A valine stood amid charged neighbors on one helix of the target, a carrier domain-containing protein from Streptomyces, forming a small nonpolar patch in a largely acidic surface. The binder was a 122-residue nanobody. All structures and binding outcomes described here came from computation, not from measurement.

Target sequence: MIQATGRTELPEPLVALLVHHLDMPVSRSRVTPEATFESLGMDSLALRELVVAAEDEFGVVLPDAALDLSPASTLGEAARAFCDAS

Starting nanobody: QVQLVESGGGSAQPGGSLRLSCAVSGSTVSKVSVGWFRQAPGKQRELVARISSKRGHTNYADSVKGRFTISRDNGWNTVYLQSNSLKPEDSAVYYCNVRKFDRERYESEKYWGQGTQVTVSS

Predicted starting complex, target first:
Amino acid sequence: MIQATGRTELPEPLVALLVHHLDMPVSRSRVTPEATFESLGMDSLALRELVVAAEDEFGVVLPDAALDLSPASTLGEAARAFCDAS
Amino acid sequence: QVQLVESGGGSAQPGGSLRLSCAVSGSTVSKVSVGWFRQAPGKQRELVARISSKRGHTNYADSVKGRFTISRDNGWNTVYLQSNSLKPEDSAVYYCNVRKFDRERYESEKYWGQGTQVTVSS
Repeated sequence: MIQATGRTELPEPLVALLVHHLDMPVSRSRVTPEATFESLGMDSLALRELVVAAEDEFGVVLPDAALDLSPASTLGEAARAFCDAS
Repeated sequence: QVQLVESGGGSAQPGGSLRLSCAVSGSTVSKVSVGWFRQAPGKQRELVARISSKRGHTNYADSVKGRFTISRDNGWNTVYLQSNSLKPEDSAVYYCNVRKFDRERYESEKYWGQGTQVTVSS
């Protein structure tokens, strides 16, 4: 699957987890490819929760490189892991 | 409707242990994500530990890693937080939280218990 650069390039599963599922509310308007996890208020624990939820709810098994994600990583970087793993 | 009953709180000495229980009704415990949160007076509520719905992956806050263990008993439909090596800083009201993701609607249901007090003497 090829994702074009644009305002909706983030995968819907990732957006749904961030906006609806995790413990902290995240406004959909703040969920952009350029945003960092820390800019959304997410620390390392919240990021680990996102990774687990992605696998648990959508069957997305992230590669070892996804373990290098940090709160300073962008949502766009995480989105590539979702696409490559599927 | 999912309902939660926390128990197991109380007083402990530093270095002591308590086991918190969260009995879940209205859903099978393995089909939901269960977390323990805590809130001390004047502080924000914080996640302590969570166990995922299907695979049972666990995550812990750094402040409790190595001392607290979250586990799930499907036979009793209950989640436990075994809290060892307790410190005065662990004193708080502990809340059980259930989180159920509806993949078809892309929505999440979230439920909270009433809380159980943990007090570790200084």

Numbering ran sequentially along each chain, without an antibody scheme. The nanobody's CDR2 lay across the target helix carrying that valine, Val52, while CDR3 reached toward target His21. Mutated residues were always the nanobody's, and their contact partners the target's. Each mutant was built on the best design so far, called the reference.

The first mutant was R55Y+H57R+R99L. In CDR2, Arg55 had formed a salt bridge with target Glu55, and His57 had rested on Val52. In CDR3, Arg99 had hydrogen-bonded to His21 and paired with Asp23 and Glu49. The mutations were expected to weaken the complex greatly. No reliable binding arrangement emerged, perhaps because the lost charge pairs went uncompensated.

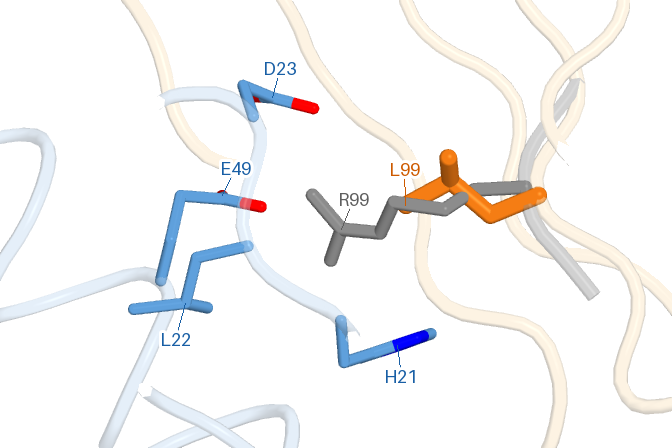
R99L laid onto the earlier pose near target His21, Asp23 and Glu49, with the old side chain gray, the new one orange and target residues blue. The close-ups each come from a single predicted structure, whose polar contacts are dashed; the text counts only contacts that most of the models share.

R50F replaced a CDR2 arginine that had bridged target Asp23 and Glu49. Owing to this mutation, the modelled complex weakened. The phenylalanine lay against Leu45, Arg48, Glu49 and Val52, but nanobody Asn59 lost its hydrogen bond to Glu49. The added packing apparently could not repay the lost polar interactions.

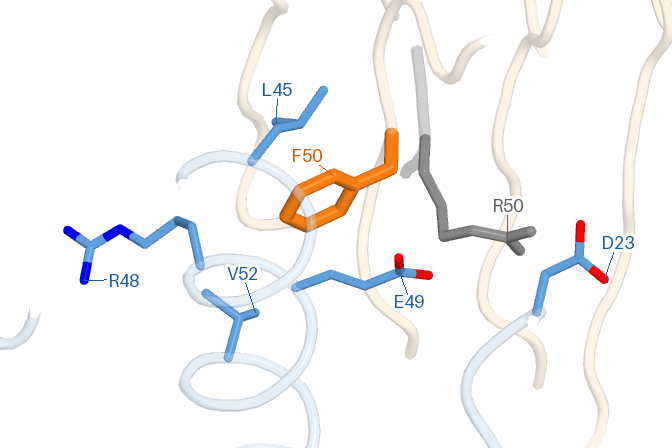
R50F with target Asp23, Leu45, Arg48, Glu49 and Val52.

R55Y+R99L+Y106L changed Arg55 and Arg99, with their salt bridges, and CDR3 Tyr106, which had touched target Glu12, Ala16 and Phe58. Relative to the reference, the combination was predicted to be highly detrimental to binding. It could not be placed with confidence, and no single mutation could be blamed.

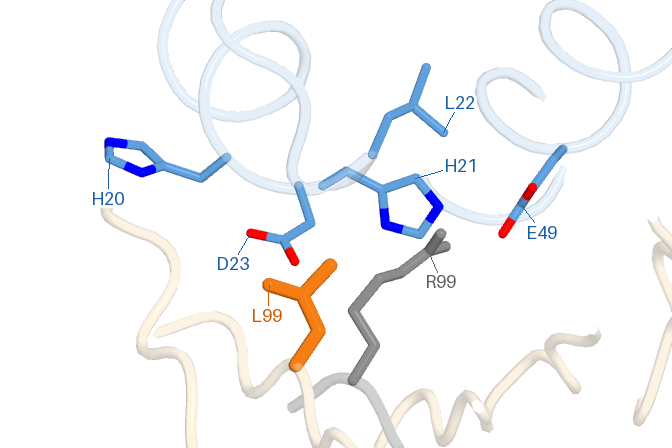
R99L with target His21, Leu22, Asp23 and Glu49.

S108I altered a CDR3 serine that had both touched and hydrogen-bonded to target His21. The binder bearing it fell far below the reference in predicted binding and had no dependable pose. Isoleucine is bulkier and lacks a hydroxyl, so the site probably favored a small, polar neighbor for the histidine ring.

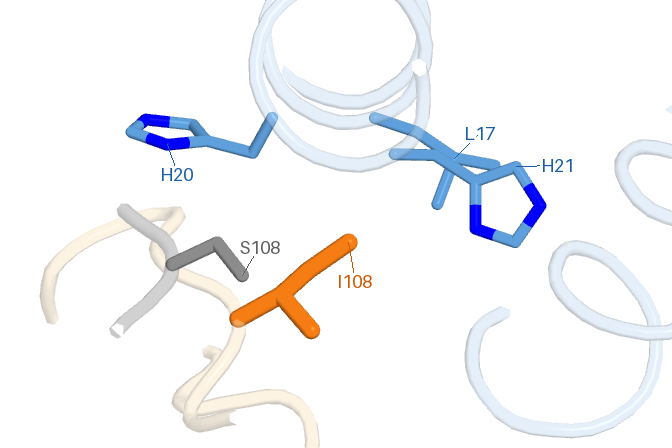
S108I with target Leu17, His20 and His21.

R50D+N59Y+F101H+Y106H spanned both loops. Arg50 had paired with target Asp23 and Glu49, and Asn59 had touched Arg48 and hydrogen-bonded to Glu49. Phe101 had met His21, Glu57 and Phe58, and Tyr106 had met Glu12, Ala16 and Phe58. Predicted binding was impaired. The nanobody adopted a different pose, with Asp50 paired to target Arg48, Tyr59 against that same arginine, and both new histidines hydrogen-bonded to Glu57. These contacts seemingly did not match the ones surrendered.

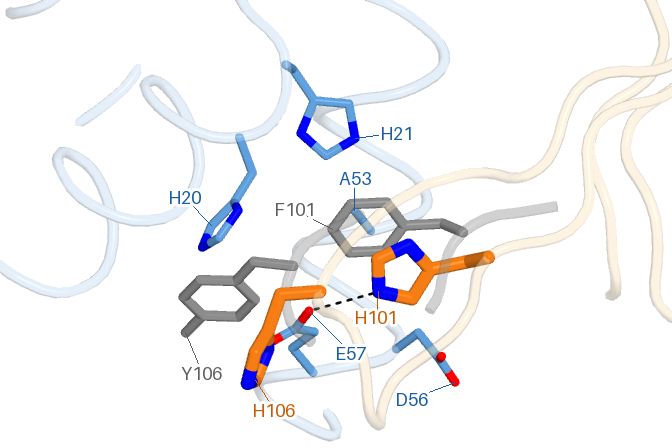
F101H and Y106H with target His20, His21, Asp56 and Glu57, the old binder laid onto the new pose.

In S52W+N59E+R103N+Y106H, CDR2 Ser52 had only grazed target Val52 and Asp56, Asn59 had lain by Arg48 and Glu49, and CDR3 Arg103 and Tyr106 had shared Phe58. The computed verdict was a severely impaired binder, with no settled position on the target. Crowding by tryptophan, or repulsion between the new glutamate and Glu49, may have contributed.

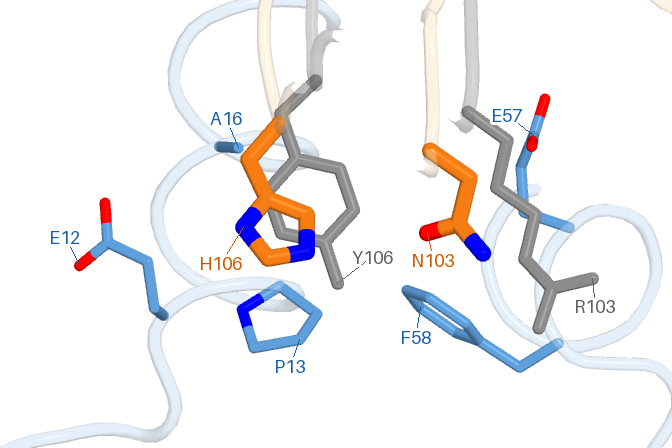
Y106H and R103N with target Glu12, Ala16, Glu57 and Phe58.

R55H+R99L+R103F+Y106P replaced the arginines contacting target Glu55, the His21 region and Phe58, along with the tyrosine beside Ala16. It was expected to weaken the complex sharply. Its placement was unresolved. Stripping so much positive charge plausibly hurt against an acidic surface, and proline may have distorted CDR3.

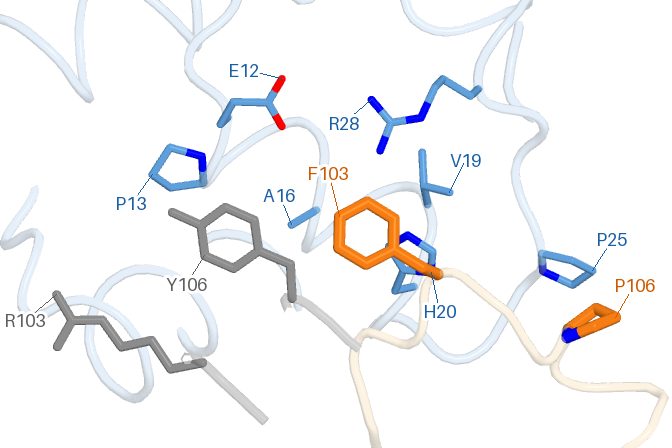
R103F and Y106P laid onto the earlier pose near target Glu12, Pro13, Ala16 and His20.

R55Y+H57R+N59L+R99L exchanged the CDR2 residues touching target Glu55, Val52, Arg48 and Glu49, together with the arginine at His21. With these mutations the modelled complex strengthened, and the mutant became the reference. Tyr55 leaned on target Glu55 and hydrogen-bonded through its backbone to Asp56, while Arg57 took over the Glu55 salt bridge. Leu59 nestled against Arg48, Glu49 and Val52. Leu99 still touched His21, although nanobody Arg50 lost its pairing with Asp23.

This mutant differed from the first only by N59L, so that leucine made the difference in this background. It probably suited the nonpolar surface formed by Val52 and the carbon stems of its charged neighbors.

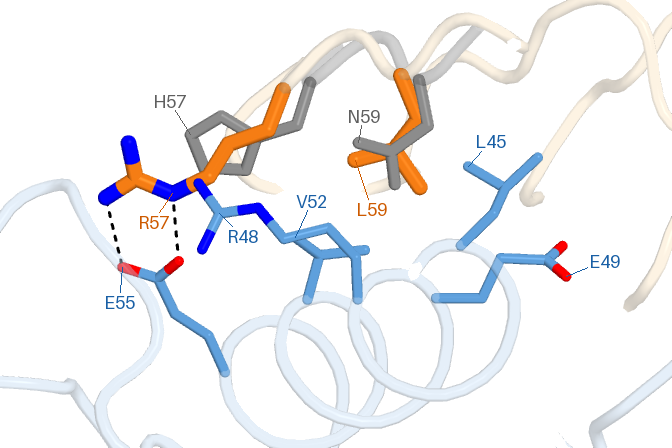
N59L and H57R with target Arg48, Glu49, Val52 and Glu55.

S53A removed the hydroxyl from a CDR2 serine that had hydrogen-bonded to target Asp56 through both side chain and backbone. The mutation was predicted to be about neutral for binding and was not kept. Alanine retained the backbone bond, suggesting that the hydroxyl added little.

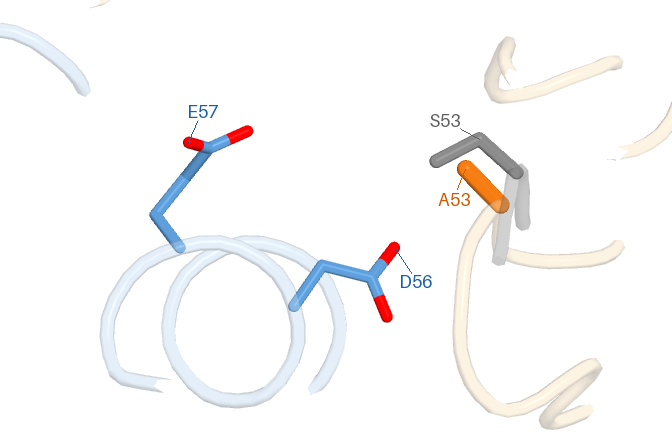
S53A with target Asp56 and Glu57.

In R57N+L59Q+R103H, Arg57 had paired with target Glu55, Leu59 had shared Val52 with it, and Arg103 had hydrogen-bonded to the backbone of Glu57. This binder badly underperformed the reference in the predictions, yielding no credible complex. Polar amides were probably poor cover for the valine, though the mutations were not separated.

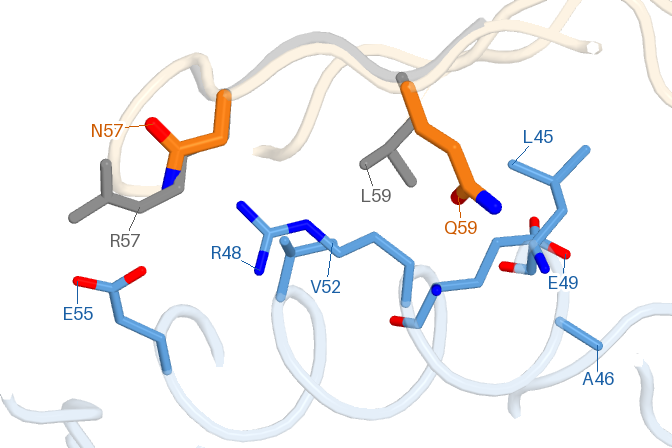
L59Q and R57N laid onto the earlier pose near target Arg48, Glu49, Val52 and Glu55.

S52V+Y55V+L59E+Y106G altered Ser52, which now touched target Val52 and hydrogen-bonded to Asp56, as well as Tyr55 at Glu55 and Asp56, Leu59 at Val52, and Tyr106 at Glu12, Pro13 and Ala16. Computed binding was greatly impaired, and the pose was uncertain. The mutant gave up packing surface and set a negative charge near Glu49, either of which could have been costly.

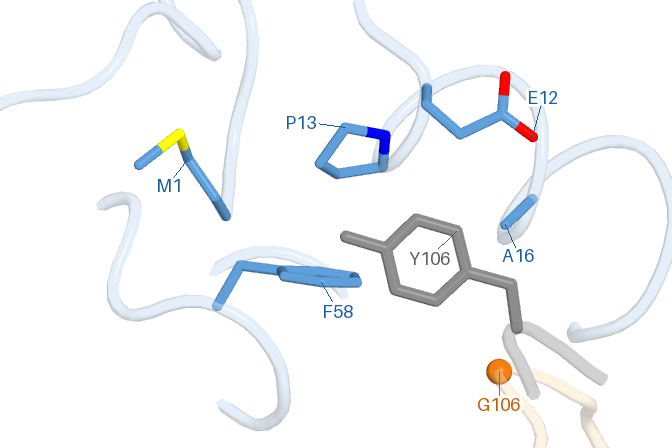
Y106G laid onto the earlier pose near target Glu12, Pro13 and Ala16.

S52T+L99R+Y106L changed the serine at target Val52 and Asp56, the leucine on His21 and the tyrosine over Glu12, Pro13 and Ala16. The predicted verdict was an impaired binder. Thr52 kept the hydrogen bond to Asp56, Arg99 regained its salt bridges with Asp23 and Glu49, and Leu106 touched Phe58, while nanobody Ser108 lost contact with His20. Restoring charge pairs was evidently no guarantee of improvement.

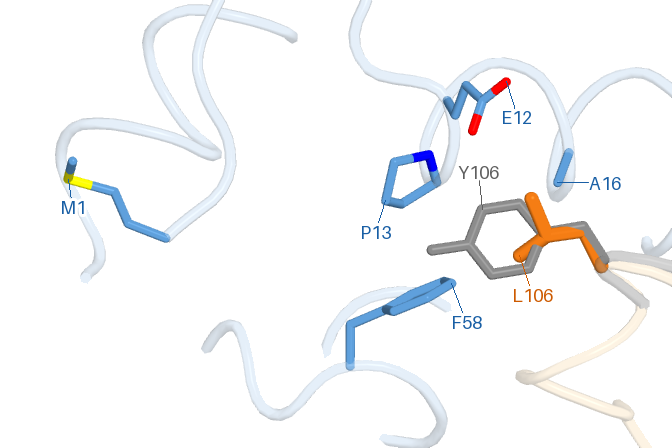
Y106L with target Glu12, Pro13, Ala16 and Phe58.

Y106L was then made alone, replacing the same ring over target Glu12, Pro13 and Ala16. It was expected to strengthen the complex and was carried forward. Leu106 sat on Pro13 and Ala16, and nanobody Tyr55 gained hydrogen bonds to the backbone of target Gly59 and Val60, although some CDR3 contacts with His20 and His21 lapsed. The smaller aliphatic side chain may have let the nanobody settle differently. The preceding mutant's deficit therefore pointed to S52T, L99R or both.

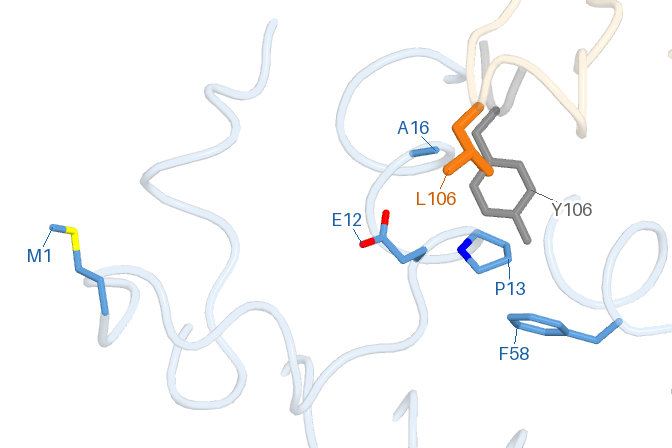
Y106L with target Met1, Glu12, Pro13, Ala16 and Phe58.

In S52V+R57I+K110Y, Ser52 and Arg57 had both touched target Val52, and Arg57 had paired with Glu55 while lying near the like charge of Arg48. CDR3 Lys110 had hydrogen-bonded to the backbone of His20 and Leu22. Owing to these mutations, the modelled complex weakened drastically and had no trustworthy geometry. Losing the salt bridge and the lysine's bonds may have outweighed any relief from repulsion.

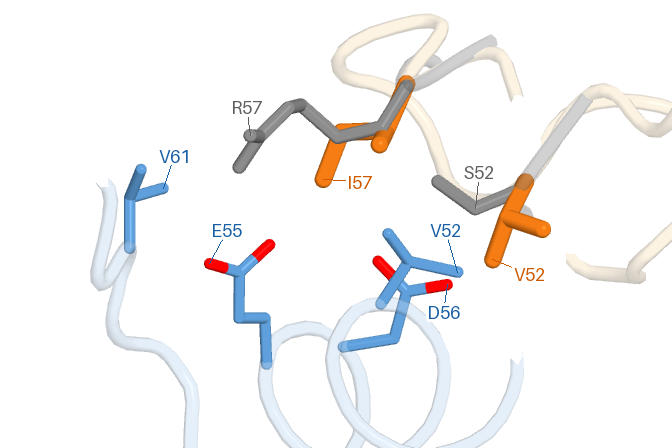
R57I and S52V laid onto the earlier pose near target Val52, Glu55 and Asp56.

R50W replaced the arginine still paired with target Glu49. It was predicted to be strongly detrimental relative to the reference, and no convincing pose was found. As with phenylalanine earlier, an aromatic ring seemed unable to substitute for a positive charge facing that carboxylate.

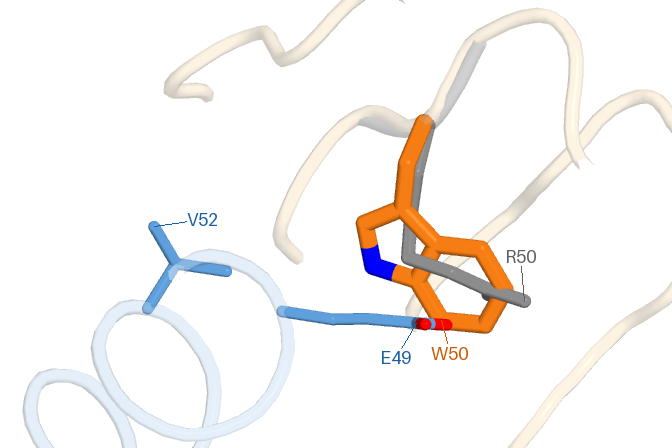
R50W laid onto the earlier pose near target Glu49 and Val52.

K54R+E104D+E109D preserved every charge. CDR2 Lys54 had touched target Asp56 and bonded to it through the backbone, whereas neither CDR3 glutamate had a lasting contact. The binder bearing these mutations outperformed the reference in the predictions and replaced it. Arg54 added a hydrogen bond to the backbone of Asp56 and reached target Gly59, while both aspartates stayed off the interface. The arginine offered the visible explanation, but indirect effects on CDR3 could not be excluded.

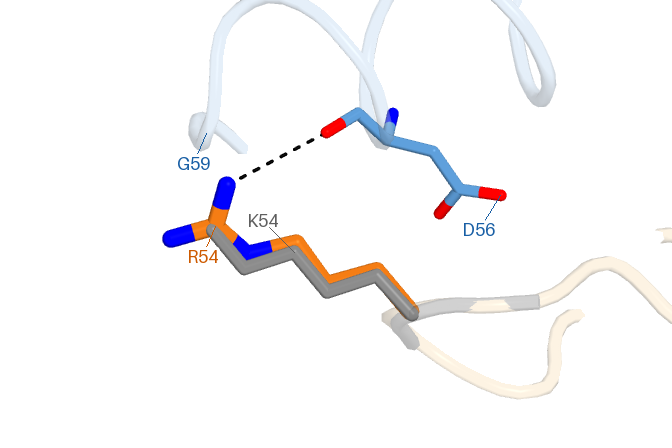
K54R with target Asp56 and Gly59.

S33G+L59N+F101R changed CDR1 Ser33, which had no steady partner, Leu59 on target Arg48, Glu49 and Val52, and Phe101 on Ala16, Leu17 and Glu57. Predicted binding was severely impaired, with no well-defined complex. Polar residues had replaced nonpolar ones at both contacting positions, a likely cause, though neither change was isolated here.

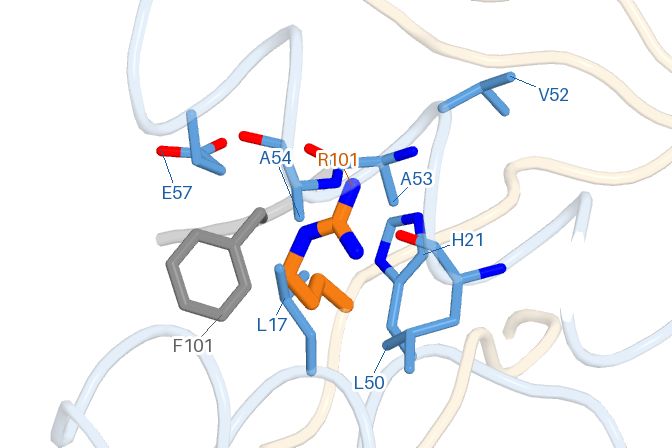
F101R laid onto the earlier pose near target Leu17, His21 and Glu57.

The best design overall thus carried K54R+R55Y+H57R+N59L+R99L+E104D+Y106L+E109D. It was predicted to bind far better than the starting nanobody, with moderate confidence in its interface.

Final nanobody: QVQLVESGGGSAQPGGSLRLSCAVSGSTVSKVSVGWFRQAPGKQRELVARISSRYGRTLYADSVKGRFTISRDNGWNTVYLQSNSLKPEDSAVYYCNVLKFDRDRLESDKYWGQGTQVTVSS

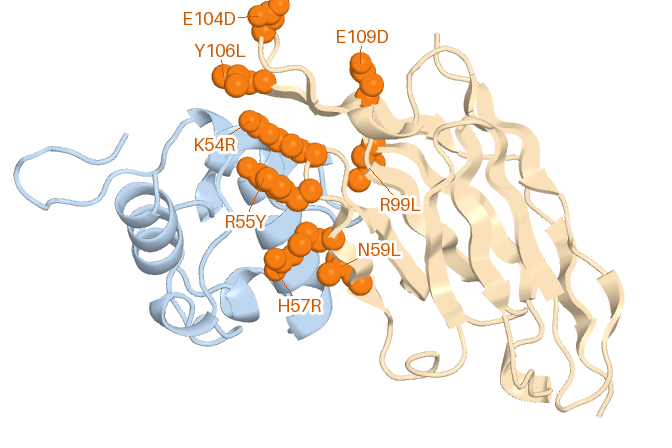
The whole final complex, with the target pale blue, the nanobody pale orange and side chains differing from the start as orange spheres.

On this target, the predictions favored nonpolar contacts flanked by well-placed positive charges. In the nanobody's CDR2, that meant leucine at 59 against target Val52, arginine at 50 for Glu49 and arginine at 57 for Glu55. Arg54 and Tyr55 engaged target Asp56 and the loop beyond it, and Ser53 could spare its hydroxyl. In CDR3, the favored design had leucine at 106 over target Pro13 and Ala16, phenylalanine at 101 beside Leu17, and Leu99, Ser108 and Lys110 around His21.

The clearest things to avoid were an aromatic ring at nanobody position 50 and a bulky nonpolar residue at 108. Polar replacements for Leu59 and changes to Ser52 also fared poorly, though only in combinations. Leucine at 99 appeared in improved designs only alongside Leu59, so trading away salt bridges seemed to depend on good packing elsewhere.